Q: The target is the DUF1828 domain-containing protein from Ligilactobacillus salivarius: MDRPLQNINDIDESKIIEVYDNLLWYKLPLDNGWTSYTLRAVDCMHDNVEIYNKDNVYSDDGYTLGVNFSHIPSERYDELRPIVKWYGCKIEDDGEVVLNTNKMRFGNPLLNMTLALSTIENYFEFSGKKGDYPYK

The starting antibody Fv, numbered sequentially along each chain, is: VH: EVQLQQSGPVLVKPGASVKISCKASGYNFTEHSLHWVRQSNGKSLEWIGRILTEFGVSSYKHNFKDKASLTVDKSSSTAYMELHSLTSEDSAVYYCARRPSHYWGQGTTLTVSS VL: QAVVTQESALTTSPGETVTLTCRSSTGSVTNKKYVNWVQEKPDHLFTGLIAGISNRMPGVPARFSGSLIGDKAALTITGAQTEDEAIYFCALHDKLQPVFGGGTKLTVL

Co-folded model of the target and the binder:
Amino acid sequence: MDRPLQNINDIDESKIIEVYDNLLWYKLPLDNGWTSYTLRAVDCMHDNVEIYNKDNVYSDDGYTLGVNFSHIPSERYDELRPIVKWYGCKIEDDGEVVLNTNKMRFGNPLLNMTLALSTIENYFEFSGKKGDYPYK
Amino acid sequence: EVQLQQSGPVLVKPGASVKISCKASGYNFTEHSLHWVRQSNGKSLEWIGRILTEFGVSSYKHNFKDKASLTVDKSSSTAYMELHSLTSEDSAVYYCARRPSHYWGQGTTLTVSS
Amino acid sequence: QAVVTQESALTTSPGETVTLTCRSSTGSVTNKKYVNWVQEKPDHLFTGLIAGISNRMPGVPARFSGSLIGDKAALTITGAQTEDEAIYFCALHDKLQPVFGGGTKLTVL
Repeated sequence: MDRPLQNINDIDESKIIEVYDNLLWYKLPLDNGWTSYTLRAVDCMHDNVEIYNKDNVYSDDGYTLGVNFSHIPSERYDELRPIVKWYGCKIEDDGEVVLNTNKMRFGNPLLNMTLALSTIENYFEFSGKKGDYPYK
Repeated sequence: EVQLQQSGPVLVKPGASVKISCKASGYNFTEHSLHWVRQSNGKSLEWIGRILTEFGVSSYKHNFKDKASLTVDKSSSTAYMELHSLTSEDSAVYYCARRPSHYWGQGTTLTVSS
Repeated sequence: QAVVTQESALTTSPGETVTLTCRSSTGSVTNKKYVNWVQEKPDHLFTGLIAGISNRMPGVPARFSGSLIGDKAALTITGAQTEDEAIYFCALHDKLQPVFGGGTKLTVL
């Protein structure tokens, strides 16, 4: 089931390239040389996952850790680094999760990014301290 | 101790190019991106761009896309910003910084005068 | 292009609580904008304070906290001290492109 593009503000809709598959909803070339990919997968806030790509690099722009889990101090990112490395990802100081396709074991980079971000959410829900995961 | 040491002040004429360096020490250079920011005569800060130091992949603010070129030399833990086609409007103090703003370089004053 | 707005100046006294705000012209900060707060002291000494909405950087005193208040990002200094006299910038960030506010000059008298 396709979702409408109801959450797109300030987007030039004439540049949207919609694809018909079960993971990717649409992509949008940006004027900074990156491409944004909006996925059908949703995060813990029920927003569609958005991932950015240039060359071999994929990025979440820090949304998971820097926005959705902004209450988690950056010192605790070391708890996550070994886990997301399995998917070819690293975590920057600011919470940006970055995937390089040359570091992946296998698979689709959008799917591996999605799995890494979901793993972060599940870590805080099931293995973290009380209050780490305040969502329902 | 984390330090970002930038190259010294530069005076050039309009139309010239300049390359500013930012040497990092006290941490693993490839585990942190580097950002470049400028401040013109007490005006607001302008973000220029950032580089993912491990991969050499950069992002630029649109108005700096043709003005700035970011590179790294991982063997020397040094980042570079080359500025092109300079005008007097590019006169500013230029900073490198580890985001999200842990550590800033001391700044490099660029003066472009005729 | 987004415009990020901060108070131009605020005055407080030692021991008082002061709150600085940061607003985007293109929408609420609650709409997925990554927030940074940076302190500038004399001689161009820049120090990062907050990454994300509330994530305090290591070594930053506990009196600094970040939050959302309504549609704005906020930096609160609980029990301001004379050394907190500085210029405070926020940066709001969307689609890999941060935009700095004009900075708030905080005076502590």

A: All structures and binding effects here are computed predictions, not measurements.

Q: What does heavy-chain F55I + light-chain L96D do?

A: It is predicted to impair binding severely. Originally, heavy-chain F55 rests against target V57, V98 and N100, and light-chain L96 against target W34, Y52 and D61. The variant cannot be placed reliably, but aspartate probably suits neither those aromatic rings nor the acidic D61.

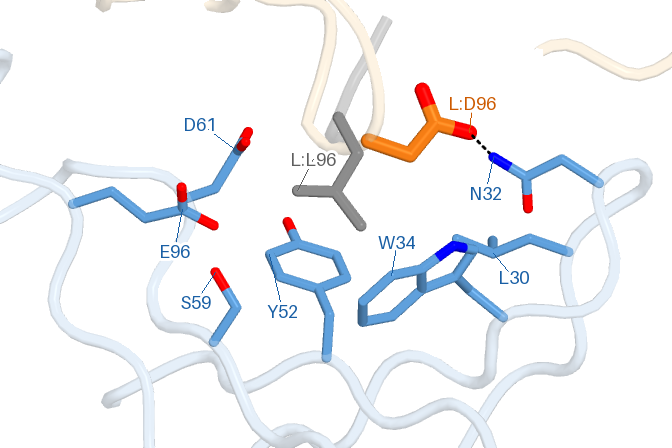
Light-chain L96D near target W34, Y52 and D61, with the old side chain gray, the new one orange and target residues blue. The close-ups each come from a single predicted structure, whose polar contacts are dashed; a bond that most other predictions lack is treated as absent in the text.

Q: And heavy-chain F55I + light-chain Y34S?

A: Predicted binding is about the same, so the starting design remains the current lead. Heavy-chain I55 still meets target V57 and N100. In CDR-L1, serine gives up tyrosine's contacts with target G62, G66 and D94. Since F55I is tolerated here, light-chain L96D is the likelier cause of the previous loss.

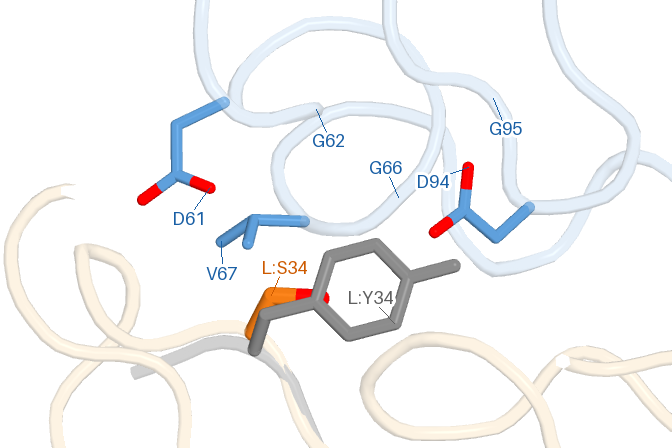
Light-chain Y34S near target G62, G66 and D94.

Q: What about heavy-chain S58T + light-chain Y34M+L96M?

A: This variant is predicted to improve binding and becomes the current lead. In CDR-L3, M96 keeps leucine's contacts and also reaches target S59. Light-chain M34 lies against target G62 and D94, while heavy-chain T58 preserves a backbone hydrogen bond to target K54. Flexible methionines may fit these surfaces better, though no mutation is isolated.

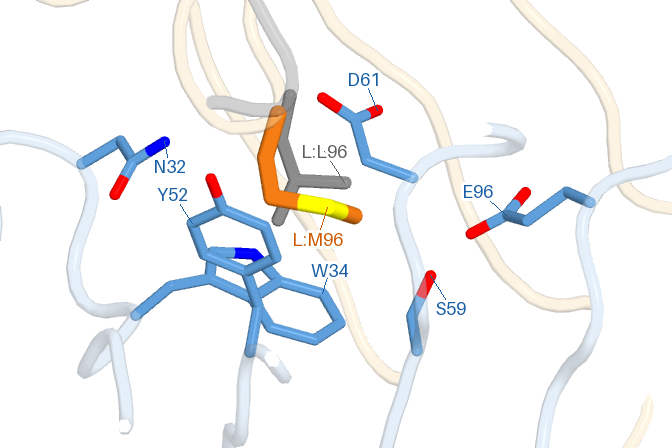
Light-chain L96M beside target W34, Y52, S59 and D61.

Q: How does heavy-chain E54K+R99I fare?

A: The pair is expected to impair binding greatly. In the current lead, heavy-chain E54 forms salt bridges with target K90 and K103, and heavy-chain R99 with target D94. No dependable structure emerges, but lysine would face like charges, and isoleucine cannot form a salt bridge.

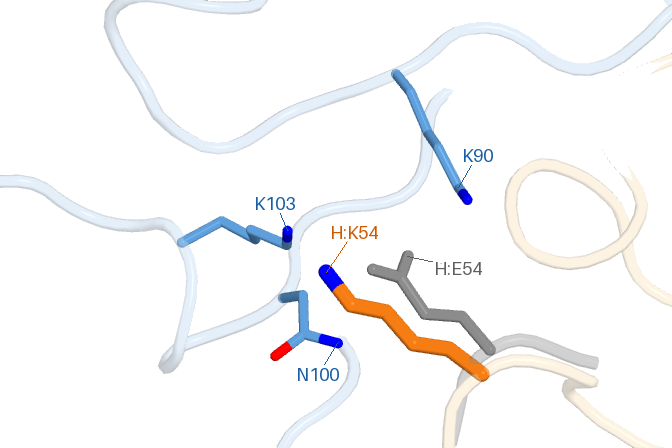
Heavy-chain E54K, overlaid on the earlier design's pose, near target K90 and K103.

Q: What happens with heavy-chain E31L+L52E + light-chain G52L?

A: Predicted binding is sharply impaired, and the new arrangement is uncertain. Beforehand, heavy-chain L52 sits against target V57, heavy-chain E31 grazes target K90 and E92, and light-chain G52 skims target G66. A charge beside valine or added bulk against the G66 helix could be responsible.

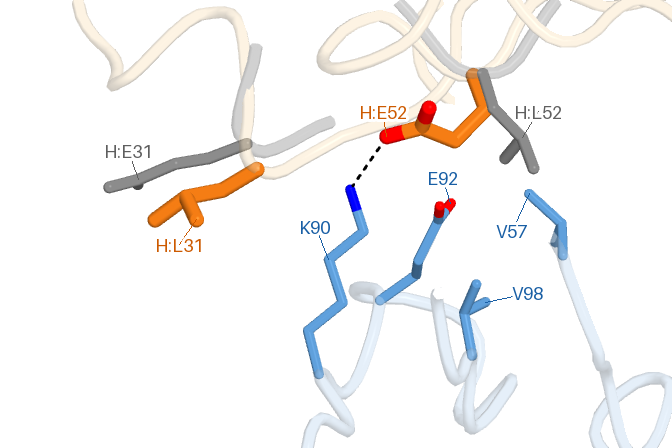
Heavy-chain E31L+L52E near target V57, K90 and E92.

Q: And heavy-chain S33L + light-chain N55T?

A: These are predicted to impair binding heavily. In CDR-H1, S33 hydrogen-bonds to target E92. In CDR-L2, N55 bonds to target Y77 and the backbone of target L65, F69, S70 and I72. The variant's contacts are unresolved, but leucine lacks serine's hydroxyl, and threonine probably cannot reproduce the amide's network.

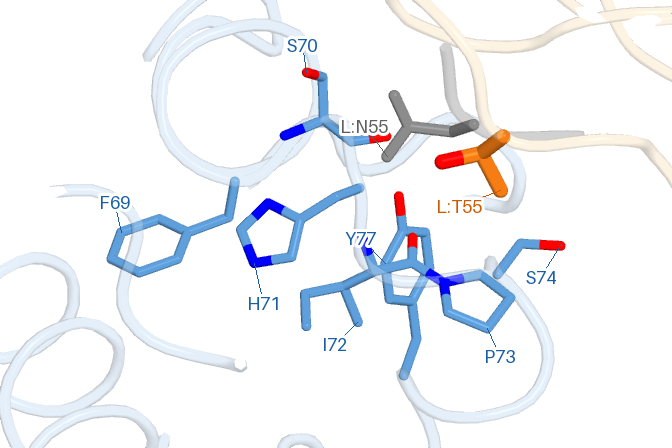
Light-chain N55T, overlaid on the earlier design's pose, near target F69, S70, I72 and Y77.

Q: What comes of heavy-chain E31D+R98P?

A: It is predicted to impair binding. Proline removes the salt bridge from CDR-H3 to target D93 and may also constrain the loop. Either acid at heavy-chain 31 only brushes target K90 and E92, making R98P the more plausible cause.

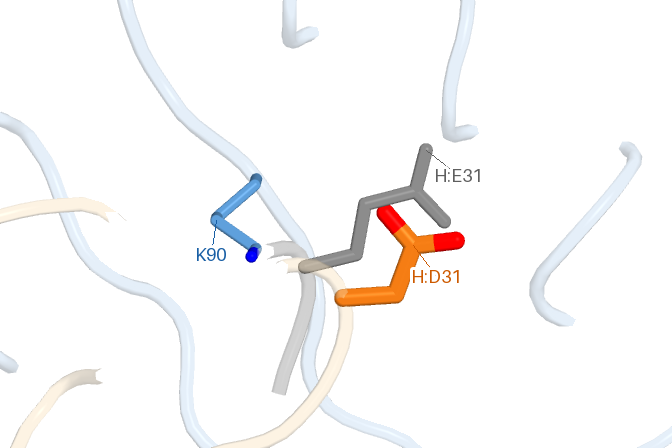
Heavy-chain E31D near target K90.

Q: How about heavy-chain V57A + light-chain N31K+K95H?

A: Together they are predicted to improve binding, and all three join the current lead. Light-chain K31 forms a salt bridge with target D47, where asparagine had no lasting contact. Light-chain H95 stays against target L30 and Y52 and adds a hydrogen bond to Y52. These gains may outweigh heavy-chain A57's reduced contact with target V57.

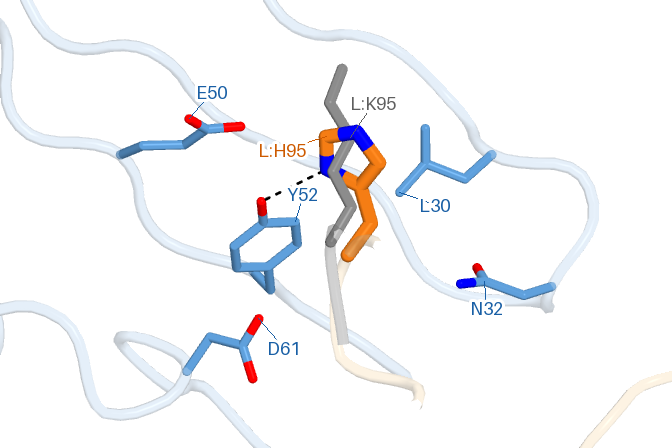
Light-chain K95H among target L30, N32 and Y52.

Q: What does heavy-chain R99Y+H102R + light-chain M96L change?

A: Predicted binding hardly moves, so the current lead stays. Heavy-chain 99 loses salt bridges to target E92, D94 and E96, heavy-chain 102 leaves target D93, and light-chain 96 no longer reaches target S59. New contacts elsewhere with target D31 and D94 may compensate, but they do not clearly explain such tolerance.

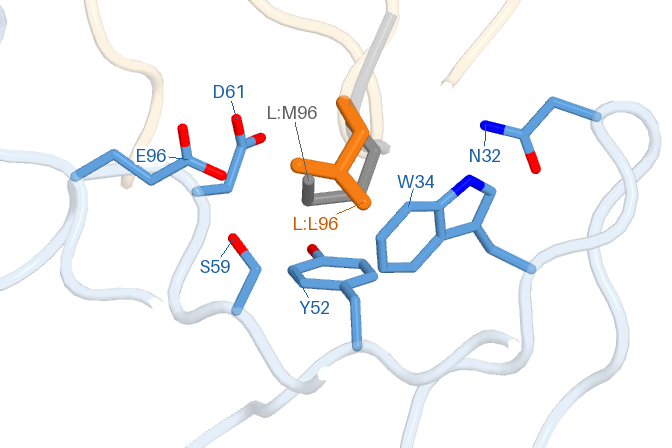
Light-chain M96L beside target W34, Y52 and S59.

Q: And light-chain K32R+Q97T?

A: This pair is expected to improve binding and is carried forward. In CDR-L3, T97 hydrogen-bonds to target N32, which glutamine merely leaned against. Light-chain R32 keeps contact with target Y63 but loses lysine's bond to the target N48 backbone. Heavy-chain H62 also gains a bond to the target D31 backbone, so the benefit may come from that target loop.

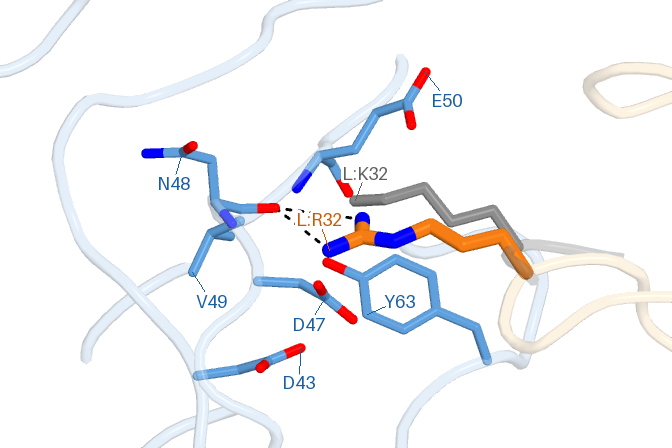
Light-chain K32R near target D47, N48 and Y63.

Q: What is the effect of heavy-chain R50N+L52V + light-chain H93R?

A: It is predicted to impair binding substantially. CDR-H2 loses both R50's salt bridge to target E96 and L52's packing against target V57. Light-chain R93 replaces histidine's hydrogen bond to target D61 with salt bridges to target D61, D94 and E96. Those pairings apparently cannot offset the losses, or arginine itself fits poorly.

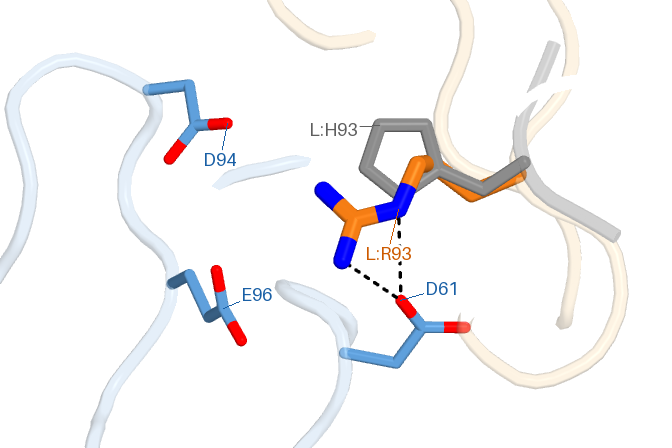
Light-chain H93R with target D61, D94 and E96.

Q: What about heavy-chain S33L + light-chain G52F+D94N?

A: Modelled binding is severely impaired, with no trustworthy placement. Leucine again removes the hydroxyl that bonds to target E92, and phenylalanine may crowd target G66. Light-chain D94 only grazes target N32 beforehand, so its replacement seems less suspect, though the effects cannot be separated.

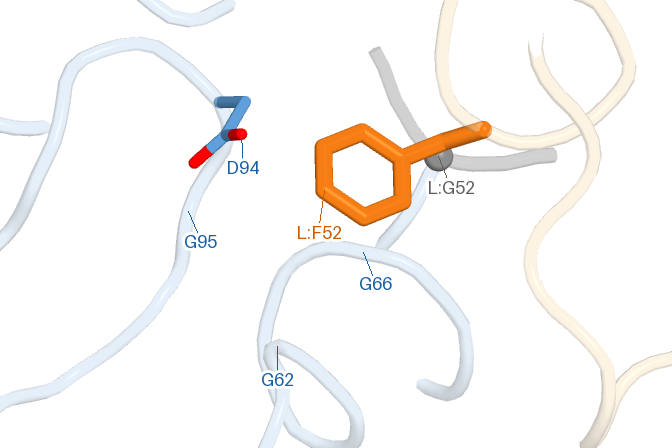
Light-chain G52F near target G62, G66 and D94.

Q: How does heavy-chain R50Y+P100R do?

A: The combination is predicted to impair binding strongly. Heavy-chain Y50 rests against target W34 but gives up the salt bridge to target E96. Heavy-chain R100 pairs with target D61, D94 and E96, where proline only met D94. Both variants replacing R50 fare badly despite new salt bridges, suggesting that this arginine matters.

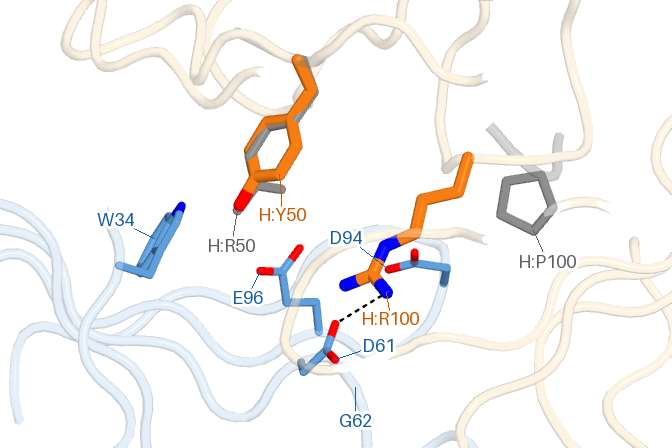
Heavy-chain R50Y+P100R, with the old binder overlaid on the new pose, near target W34, D61, D94 and E96.

Q: And heavy-chain E31D+E54G+S101E?

A: These mutations are expected to impair binding. Glycine removes the salt bridges to target K90 and K103, the likeliest cause. Heavy-chain 31 still only skims target K90, and heavy-chain 101 has no stable contact before or after.

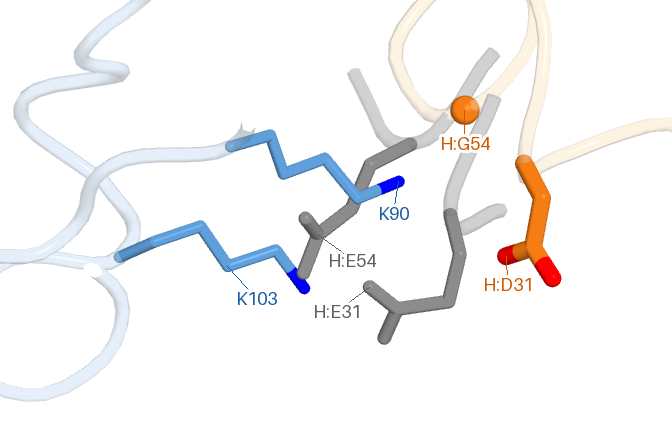
Heavy-chain E31D+E54G near target K90 and K103.

Q: What does heavy-chain H32Y+P100R give?

A: It is predicted to improve binding, making it the current lead. In CDR-H1, tyrosine packs against target D93 in place of histidine's hydrogen bond. In CDR-H3, position 100 shifts its contact from target D94 to D93, so the larger side chains may enclose that loop better. P100R is evidently acceptable here, which points further to heavy-chain R50Y in the earlier loss.

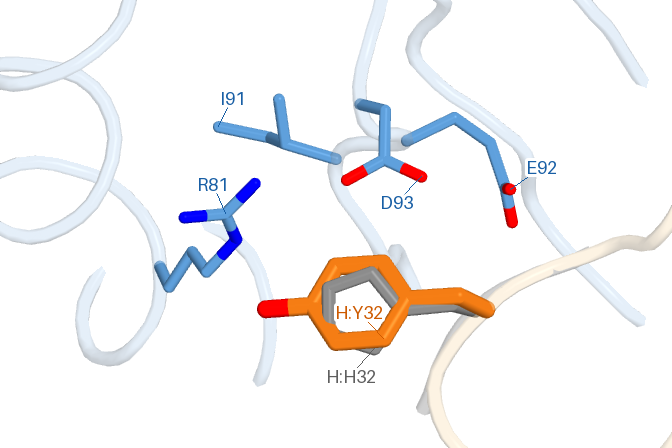
Heavy-chain H32Y near target R81, E92 and D93.

Q: What happens with heavy-chain Y32M+R98K?

A: Predicted binding is impaired, and the current lead stands. Heavy-chain M32 touches target E92 as well as D93, while heavy-chain K98 keeps the D93 salt bridge but loses arginine's packing. Light-chain N55 also loses bonds to the backbone of target F69 and S70. The flat groups of tyrosine and arginine may suit D93 better.

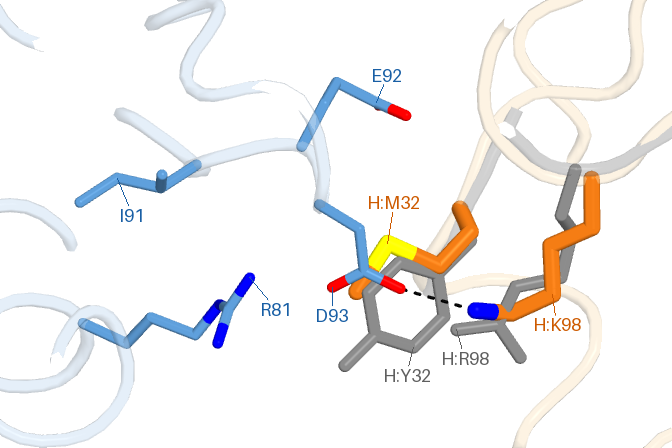
Heavy-chain Y32M+R98K near target E92 and D93.

Q: Which design is best overall?

A: The one carrying heavy-chain H32Y+V57A+S58T+P100R and light-chain N31K+K32R+Y34M+K95H+L96M+Q97T. Its interface is modelled confidently, and it is predicted to bind far better than the start: VH: EVQLQQSGPVLVKPGASVKISCKASGYNFTEYSLHWVRQSNGKSLEWIGRILTEFGATSYKHNFKDKASLTVDKSSSTAYMELHSLTSEDSAVYYCARRRSHYWGQGTTLTVSS VL: QAVVTQESALTTSPGETVTLTCRSSTGSVTKRKMVNWVQEKPDHLFTGLIAGISNRMPGVPARFSGSLIGDKAALTITGAQTEDEAIYFCALHDHMTPVFGGGTKLTVL

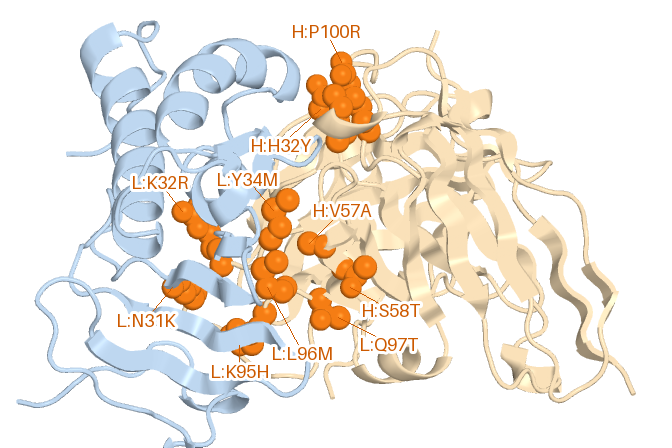
The final complex, with the target pale blue, the binder pale orange and side chains that differ from the start as orange spheres.

Q: What does this target want from a binder?

A: The predictions favor precisely placed charges on the heavy chain: arginine at 50 for target E96, arginine at 98 for target D93, and glutamate at 54 for target K90 and K103. Heavy-chain Y32 and R100 add packing around D93.

They also favor hydrogen-bonding side chains: heavy-chain S33 for target E92, light-chain N55 for the backbone around target S70, and light-chain H95 and T97 for target Y52 and N32. Light-chain 96 suits methionine or leucine against target W34 and Y52.

They argue against acids at light-chain 96 or heavy-chain 52, bulk at light-chain 52 or heavy-chain 33, and trading heavy-chain R50 for salt bridges elsewhere. Because every variant combines mutations, each single-position preference remains an inference.